Substitutions in a minibinder against a plasmid pRiA4b Orf3-like domain-containing protein

The starting design was a helical minibinder of 68 residues, set against a surface formed mostly by loops of its target, a plasmid pRiA4b Orf3-like domain-containing protein. Every structure and outcome reported here was computed from a prediction of the interface, and none was measured.

Target sequence: MYQLKITIRDSKPPIWRRVLVPEQIPFSELHAVIQLAFGWNDEHLYMFEKGRKGDPGSEYRVWGEDESMGNAAITPLWAALQNDGDKLVYTYDFGDWWDCVIVLEKQTHDTSNQPISCLRGKGTTPVENSGGLHGYNELLLQARESDNPEQAEIHNFLMLDIERRVYDLSSINDRLQALN

Starting design: RYRSAARELLARANRFPGKSPRDAAFLAEARFFLRRIIAEPGDSAVSPRLRRHFRSVVRRILRFFDSN

In silico complex, binder last:
Amino acid sequence: MYQLKITIRDSKPPIWRRVLVPEQIPFSELHAVIQLAFGWNDEHLYMFEKGRKGDPGSEYRVWGEDESMGNAAITPLWAALQNDGDKLVYTYDFGDWWDCVIVLEKQTHDTSNQPISCLRGKGTTPVENSGGLHGYNELLLQARESDNPEQAEIHNFLMLDIERRVYDLSSINDRLQALN
Amino acid sequence: RYRSAARELLARANRFPGKSPRDAAFLAEARFFLRRIIAEPGDSAVSPRLRRHFRSVVRRILRFFDSN
């Protein structure tokens, strides 16, 4: 089992989920775990990146759904994550560019058949289709402007899927049971 | 008429040259979403969520075209 910490890049305060997953699952299943843990709707393209693009000293590898990428549906996590501290970048939605940094925190070889689960987390996930972290933060500011004629519409948009986007460990784990 | 608008935008996205890897990625995302709208069956289950998604994505696509 891999213990992964998944953090929305540049979130302040940090928005993150810590999950336990088998190392043999494909990247497409890790994508499903991330979607359920953050409460997103799986309505956009995604990819996982190892290394730094354009850095000759770093082996750059990417997995996703495009034919030019490694096949996320069949490539197991251990092909990219091998040592504690190893990192990946997950990108969801190539318009809004939700980057998440994934850190392999530790490996457990417990043979007790532990389920895919969330162990802990923090922060409310930004609503998708809001323009990335920057656009989301701008909408939050606009929702607070008392003289904004669009205030009610912006508030209603920001409240979409809020029940799944707030951090609630039991709710997250109830959703993750679909993967077990 | 979400489908006819989506077909028109998809045709335009298919002709638009990606100037950078980031623009190419955005166009891939736009095509993915638009194809999904075109393939939606009969609108019998069209929710307010899908309508809000379409409107938001269309605004982002049009802003991208206007910026390039």

Along the binder's second helix, R22, A25 and F26 lay against target F94, G95 and W97, E29 reached between target H44 and F94, and F32 and R36 covered target E43 to L45. From the third helix, R49, H53 and R60 met target D161, N129 and D96, respectively. Each candidate was made from the running best, initially this design, and compared with it. Residues belong to the binder unless assigned to the target.

1. The first candidate combined R22K, F26Y and F32L in the second helix, where the original residues had rested on target W97, G95 and the H44–L45 pair, respectively. Their predicted effect was to reduce binding. The binder could not be placed reliably, so no contacts explained why these fairly conservative substitutions fared poorly together.

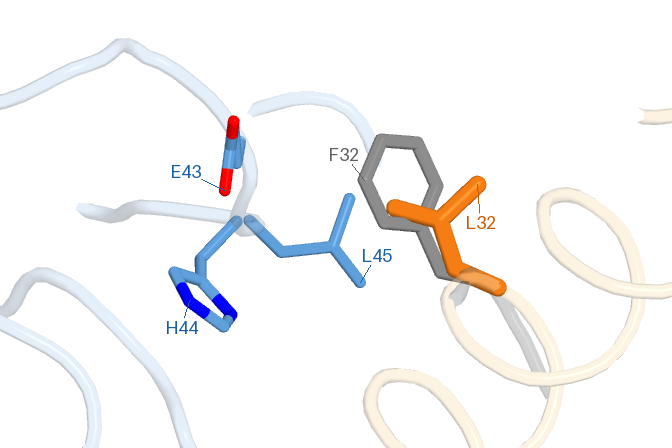
F32L beside target E43, H44 and L45, with the old side chain gray, the new one orange and the target's residues blue. Here and below, any dashes link polar atoms that lie close in one sampled model; the discussion ignores those that don't recur across predictions.

2. F32H, R36Q and R60L replaced the ring lying on target H44 and L45 and the arginines paired with target E43 and D96. The variant was expected to be less able to bind. Its position was uncertain, although removing positive charges opposite an acidic surface offered a plausible cause.

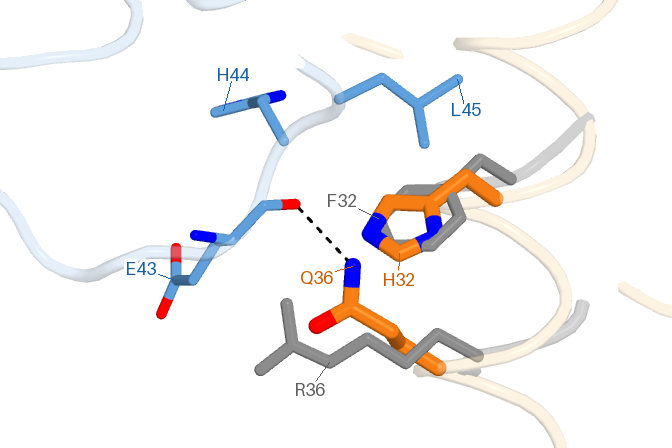
F32H and R36Q with target E43, H44 and L45.

3. R22V, R49H and R60I exchanged the arginine on target W97 and those forming salt bridges with target D161 and D96. This candidate bound worse in the prediction. No dependable arrangement emerged; lost charge pairing may again have mattered, but no single substitution could be blamed.

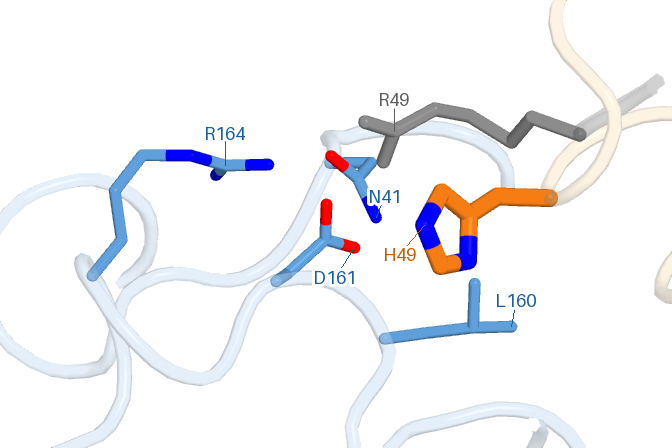
R49H, laid onto the earlier design's pose, near target N41, L160, D161 and R164.

4. R36M alone changed a second-helix arginine that had packed against target E43, paired with its charge and hydrogen-bonded to its backbone. It merited attention because it impaired predicted binding. The geometry was unresolved, but methionine can supply neither polar interaction, which probably mattered where the arginine had been so engaged.

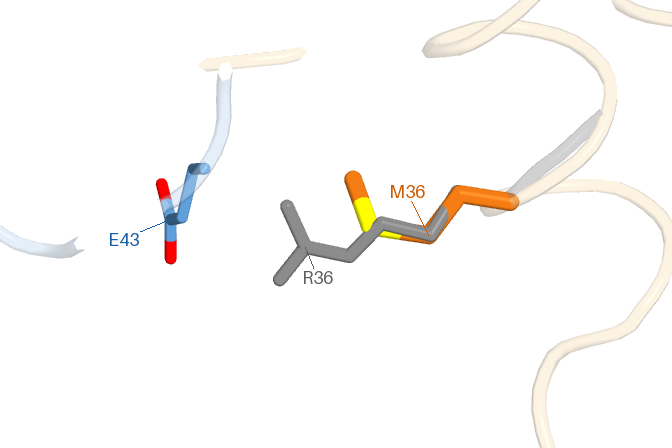
R36M, superimposed on the earlier design's pose, beside target E43.

5. F32H alone put a smaller, more polar ring in place of the phenylalanine against target H44 and L45. In essence, it left computed binding about where it was, and it was not retained. Without a trustworthy placement, it was unclear whether histidine preserved the packing.

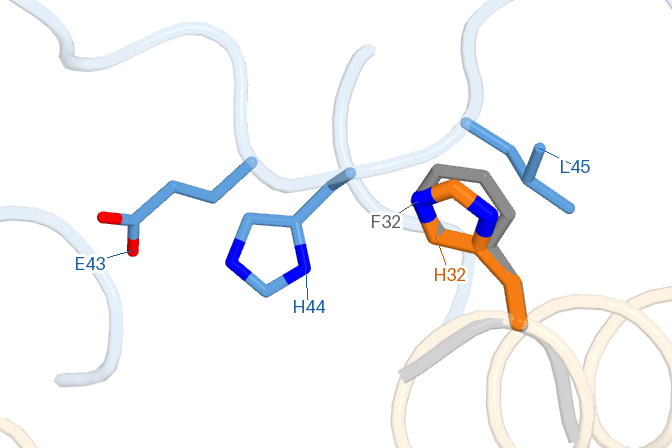
F32H with target E43, H44 and L45.

6. R22Y, F32Y and R60M altered the residues lying on target W97, on target H44 and L45, and on target G95 and D96. The binder was predicted to be less capable of binding as a result. It had no settled position, and loss of the salt bridge to target D96 was only one possible explanation.

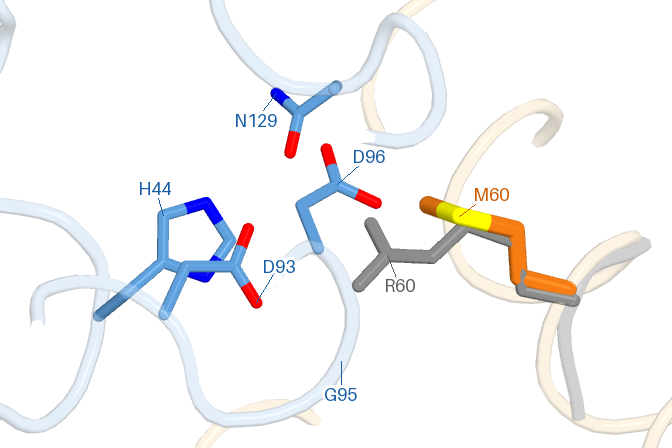
R60M, laid onto the earlier design's pose, among target H44, D93, G95, D96 and N129.

7. A25V and F32I introduced branched side chains where the old ones had met target F94 and W97 and target H44 and L45, while V57S changed a third-helix residue without a persistent target contact. The variant was modelled as binding worse. Its contacts could not be established, and the cause remained open.

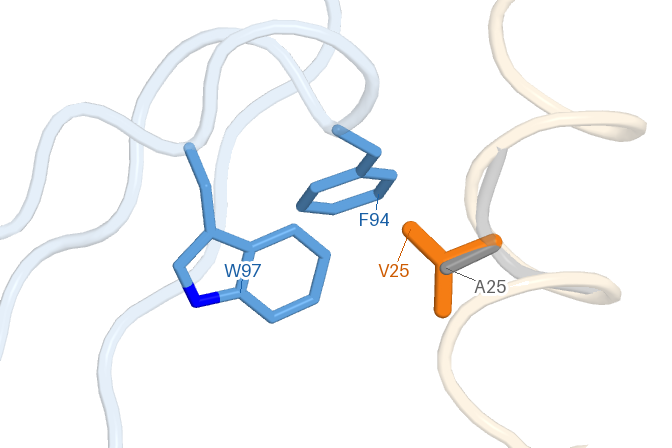
A25V, superimposed on the earlier design's pose, beside target F94 and W97.

8. F26R, E29S and R55Q came together. F26 had rested on target G95 and R55 had grazed target E153, whereas E29 had hydrogen-bonded to target H44 and the backbone of target L45 and F94. The combination was of interest because it weakened predicted binding. No reliable complex resulted, although serine may have been too short to maintain those hydrogen bonds.

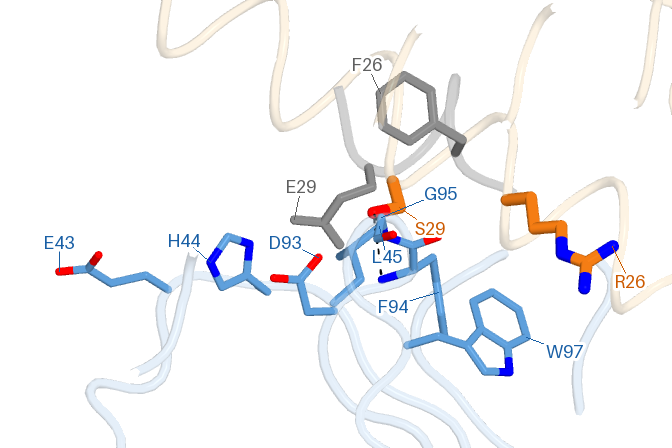
E29S and F26R with target E43 to L45, D93 to G95 and W97.

9. R55K kept the positive charge at the third-helix position that only brushed target E153. Its computed effect was to leave binding much as before. The placement was doubtful, but the result suited a mild change at the rim of the interface. The starting design remained the running best.

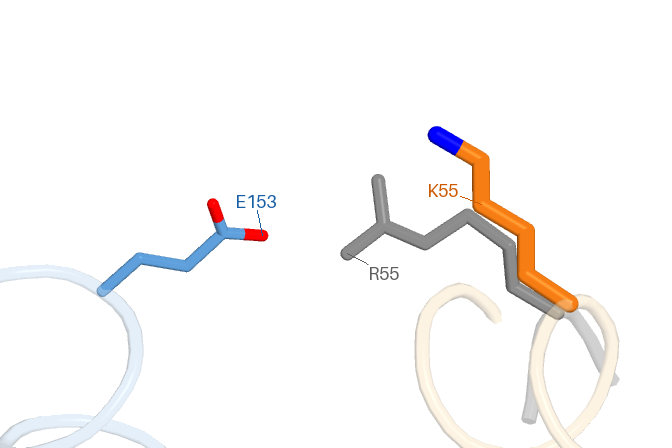
R55K near target E153.

10. H53Y enlarged the third-helix residue that had packed against target N129 and hydrogen-bonded to it. The variant was predicted to be far better able to bind, and it became the running best. Y53 lay against target H44, D93, D96 and N129 and hydrogen-bonded to target D93. The backbone of R49 gained a hydrogen bond to target N129, while R60 lost its salt bridge to target D96. The longer, hydroxyl-bearing side chain probably helped by reaching several target loops at once.

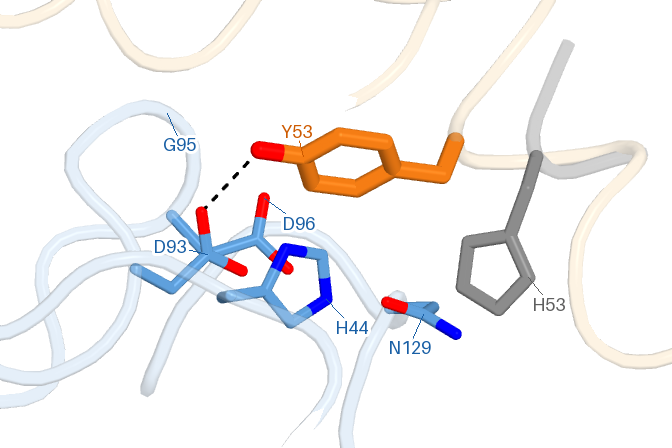
H53Y, with the old binder laid onto the new pose, among target H44, D93, G95, D96 and N129.

11. With Y53 carried forward, P48F, R52L and R60K changed the third helix. P48 had skimmed target F157, R52 had lain on target L139 and F157, and R60 had hydrogen-bonded to the backbone of target G95. This candidate bound far worse in the model. Neither F48 nor L52 held a lasting contact, and the binder shifted. Although K60 paired with target D96, Y53 lost its packing on target H44 and its bond to target D93, suggesting that the altered helix no longer seated the tyrosine well.

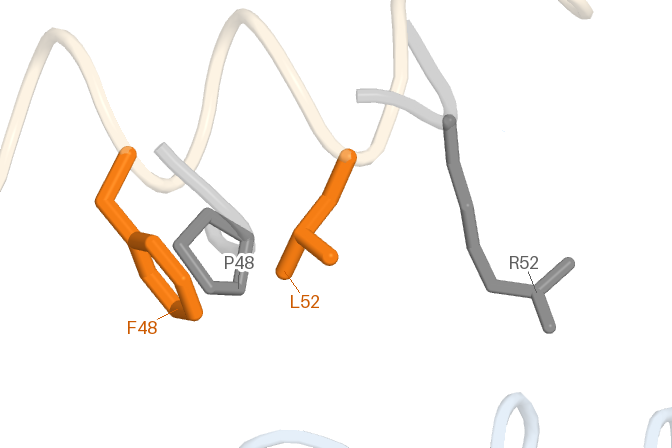
R52L and P48F, with the old binder laid onto the new pose and no target residue close enough to be drawn.

12. P21L, E29K and R36H replaced a proline just touching target K53, the glutamate bonded to target H44, L45 and F94, and the arginine bonded to the backbone of target E43. The set was notable because it greatly impaired predicted binding. No secure position was found. Lysine cannot accept hydrogen bonds as a carboxylate does, which made E29K a plausible but unproven cause.

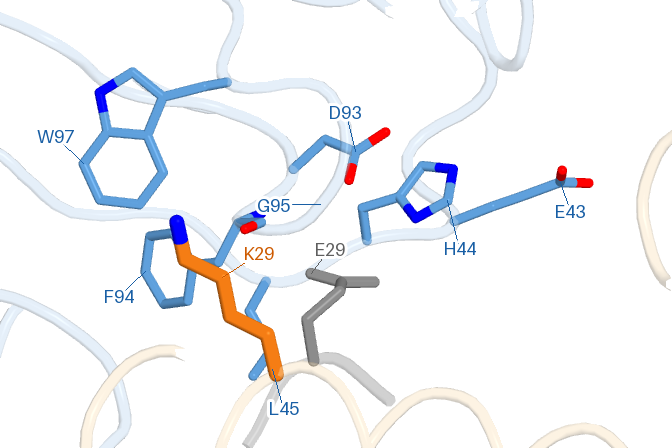
E29K, laid onto the earlier design's pose, with target E43 to L45, D93 to G95 and W97.

13. F32H was tried again, now alongside Y53, at the ring covering target H44 and L45. What it did here was reduce predicted binding sharply. H32 kept that packing and added a hydrogen bond to the backbone of target E43, so the contacts did not explain the loss. The contrast with candidate 5 suggested that its cost depended on the surrounding design.

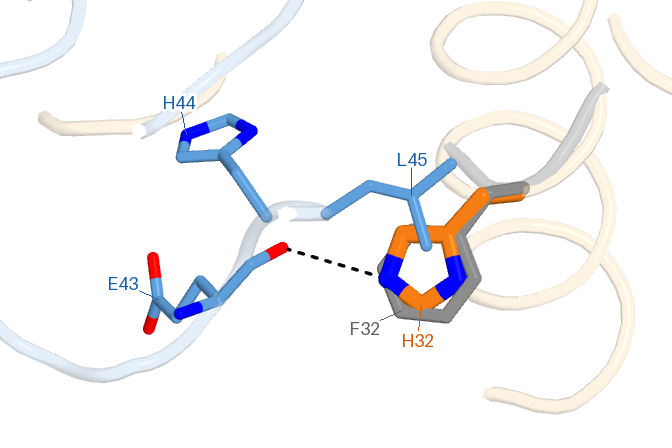
F32H beside target E43, H44 and L45.

14. R22M, E29M and R49N removed the charges from residues that had, respectively, lain on target W97, bonded to target H44, L45 and F94, and paired with target D161. The variant was expected to be far less able to bind. It could not be positioned with confidence; losing the carboxylate at 29 or the salt bridge from 49 could each have contributed.

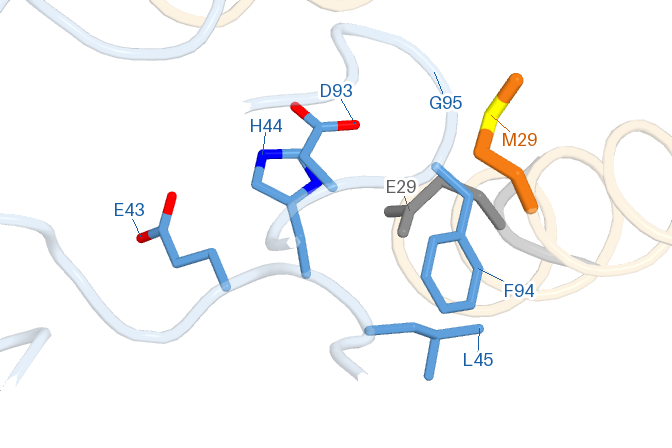
E29M, superimposed on the earlier design's pose, with target E43 to L45 and D93 to G95.

15. A25L enlarged the second-helix alanine facing target F94 and W97. The variant was computed to bind about as well, and it was not kept. L25 retained those neighbours and also reached target M47, so this hydrophobic patch seemed to accommodate extra bulk without rewarding it.

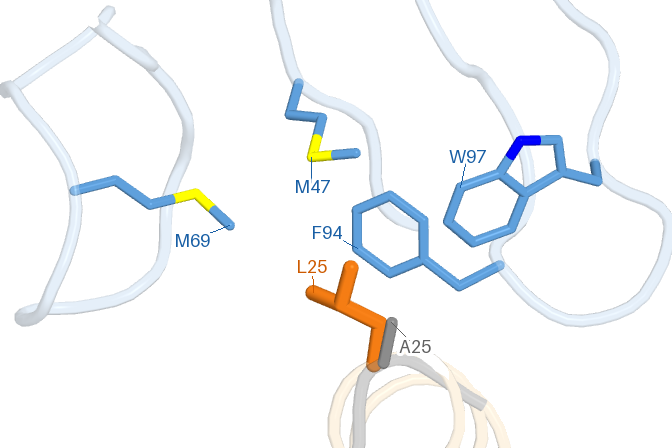
A25L with target M47, M69, F94 and W97.

16. R36M was repeated in the Y53 design, where the arginine packed against target E43 and hydrogen-bonded to its backbone. It deserved notice because it severely weakened modelled binding. M36 scarcely reached target E43, and Y53 lost contact with target D96, although R49 gained contact with target N41. The arginine's hydrogen bond probably helped to hold this particular arrangement.

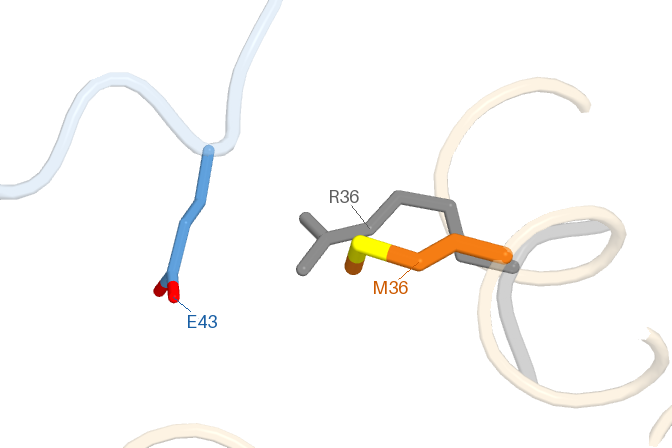
R36M beside target E43.

17. E29D shortened the acid bonded to target H44, L45 and F94, F33Y changed a second-helix ring with no stable target contact, and Y53H reverted the tyrosine lying on target H44, D93, D96 and N129. Together they strengthened predicted binding, and this candidate became the running best. D29 kept the glutamate's hydrogen bonds, Y33 packed against target E43 and H44, and the binder shifted. H53 now bonded to target N129 and D161, S56 bonded to the backbone of target N129, and R52 met target L160, while R36 lost its bond to the backbone of target E43. The shorter acid and the new ring contact may have reseated both helices, but their contributions were not separated.

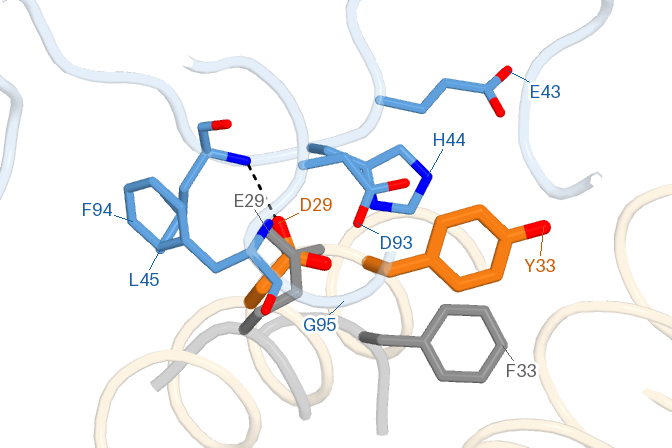
E29D and F33Y with target E43 to L45 and D93 to G95.

18. On that background, A25L, F32H and R36M changed residues resting on target F94, on target E43 to L45, and on target E43. The variant was predicted to be about as able to bind, and it was not adopted. L25 added contact with target W97, H32 stayed on target H44 and L45, and M36 lay against target E43, while D29 lost its bond to the backbone of target F94. Methionine may have been tolerated because R36 now supplied only packing, although compensation among the substitutions was also possible.

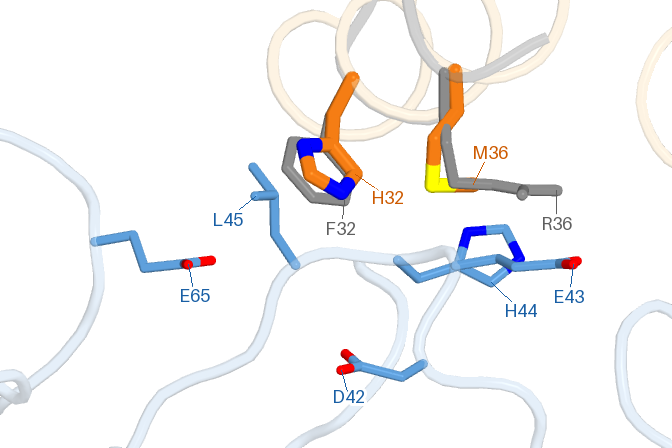
F32H and R36M with target D42, E43, H44, L45 and E65.

Candidate 17 was the best design overall, with a confidently modelled interface and far better predicted binding than the start. Because position 53 had returned to histidine, it differed from the starting design only by E29D and F33Y.

Final design: RYRSAARELLARANRFPGKSPRDAAFLADARFYLRRIIAEPGDSAVSPRLRRHFRSVVRRILRFFDSN

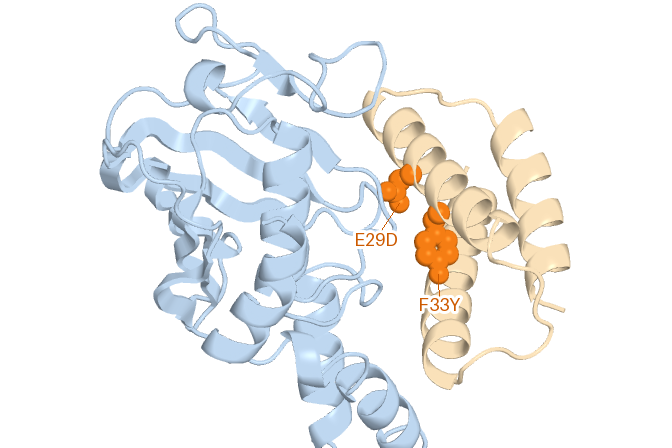
The whole final complex, with the target pale blue, the binder pale orange and the side chains changed by E29D and F33Y as orange spheres.

On the second helix, the predictions favored a carboxylate at position 29, bonded to target H44 and the backbone of target L45 and F94 despite the like charge of nearby target D93. Aspartate there, together with tyrosine at 33, served best, with F32 and Y33 covering target E43 to L45. Position 25 accepted alanine or leucine against target F94. The preference at 53 depended on how the binder sat: tyrosine reaching target D93 was far better in the original background, whereas the final design used histidine bonded to target N129 and D161.

Around this core, the predictions favored keeping arginines at 49, 52 and 60, which in the final design paired with target E43 and D161, target E153, and target D93 and D96, respectively. They argued against removing these arginines or the acid at 29, although that evidence came only from combined substitutions. Histidine at 32 and methionine at 36 were also best avoided, since neither appeared in an improved design and each could greatly reduce predicted binding.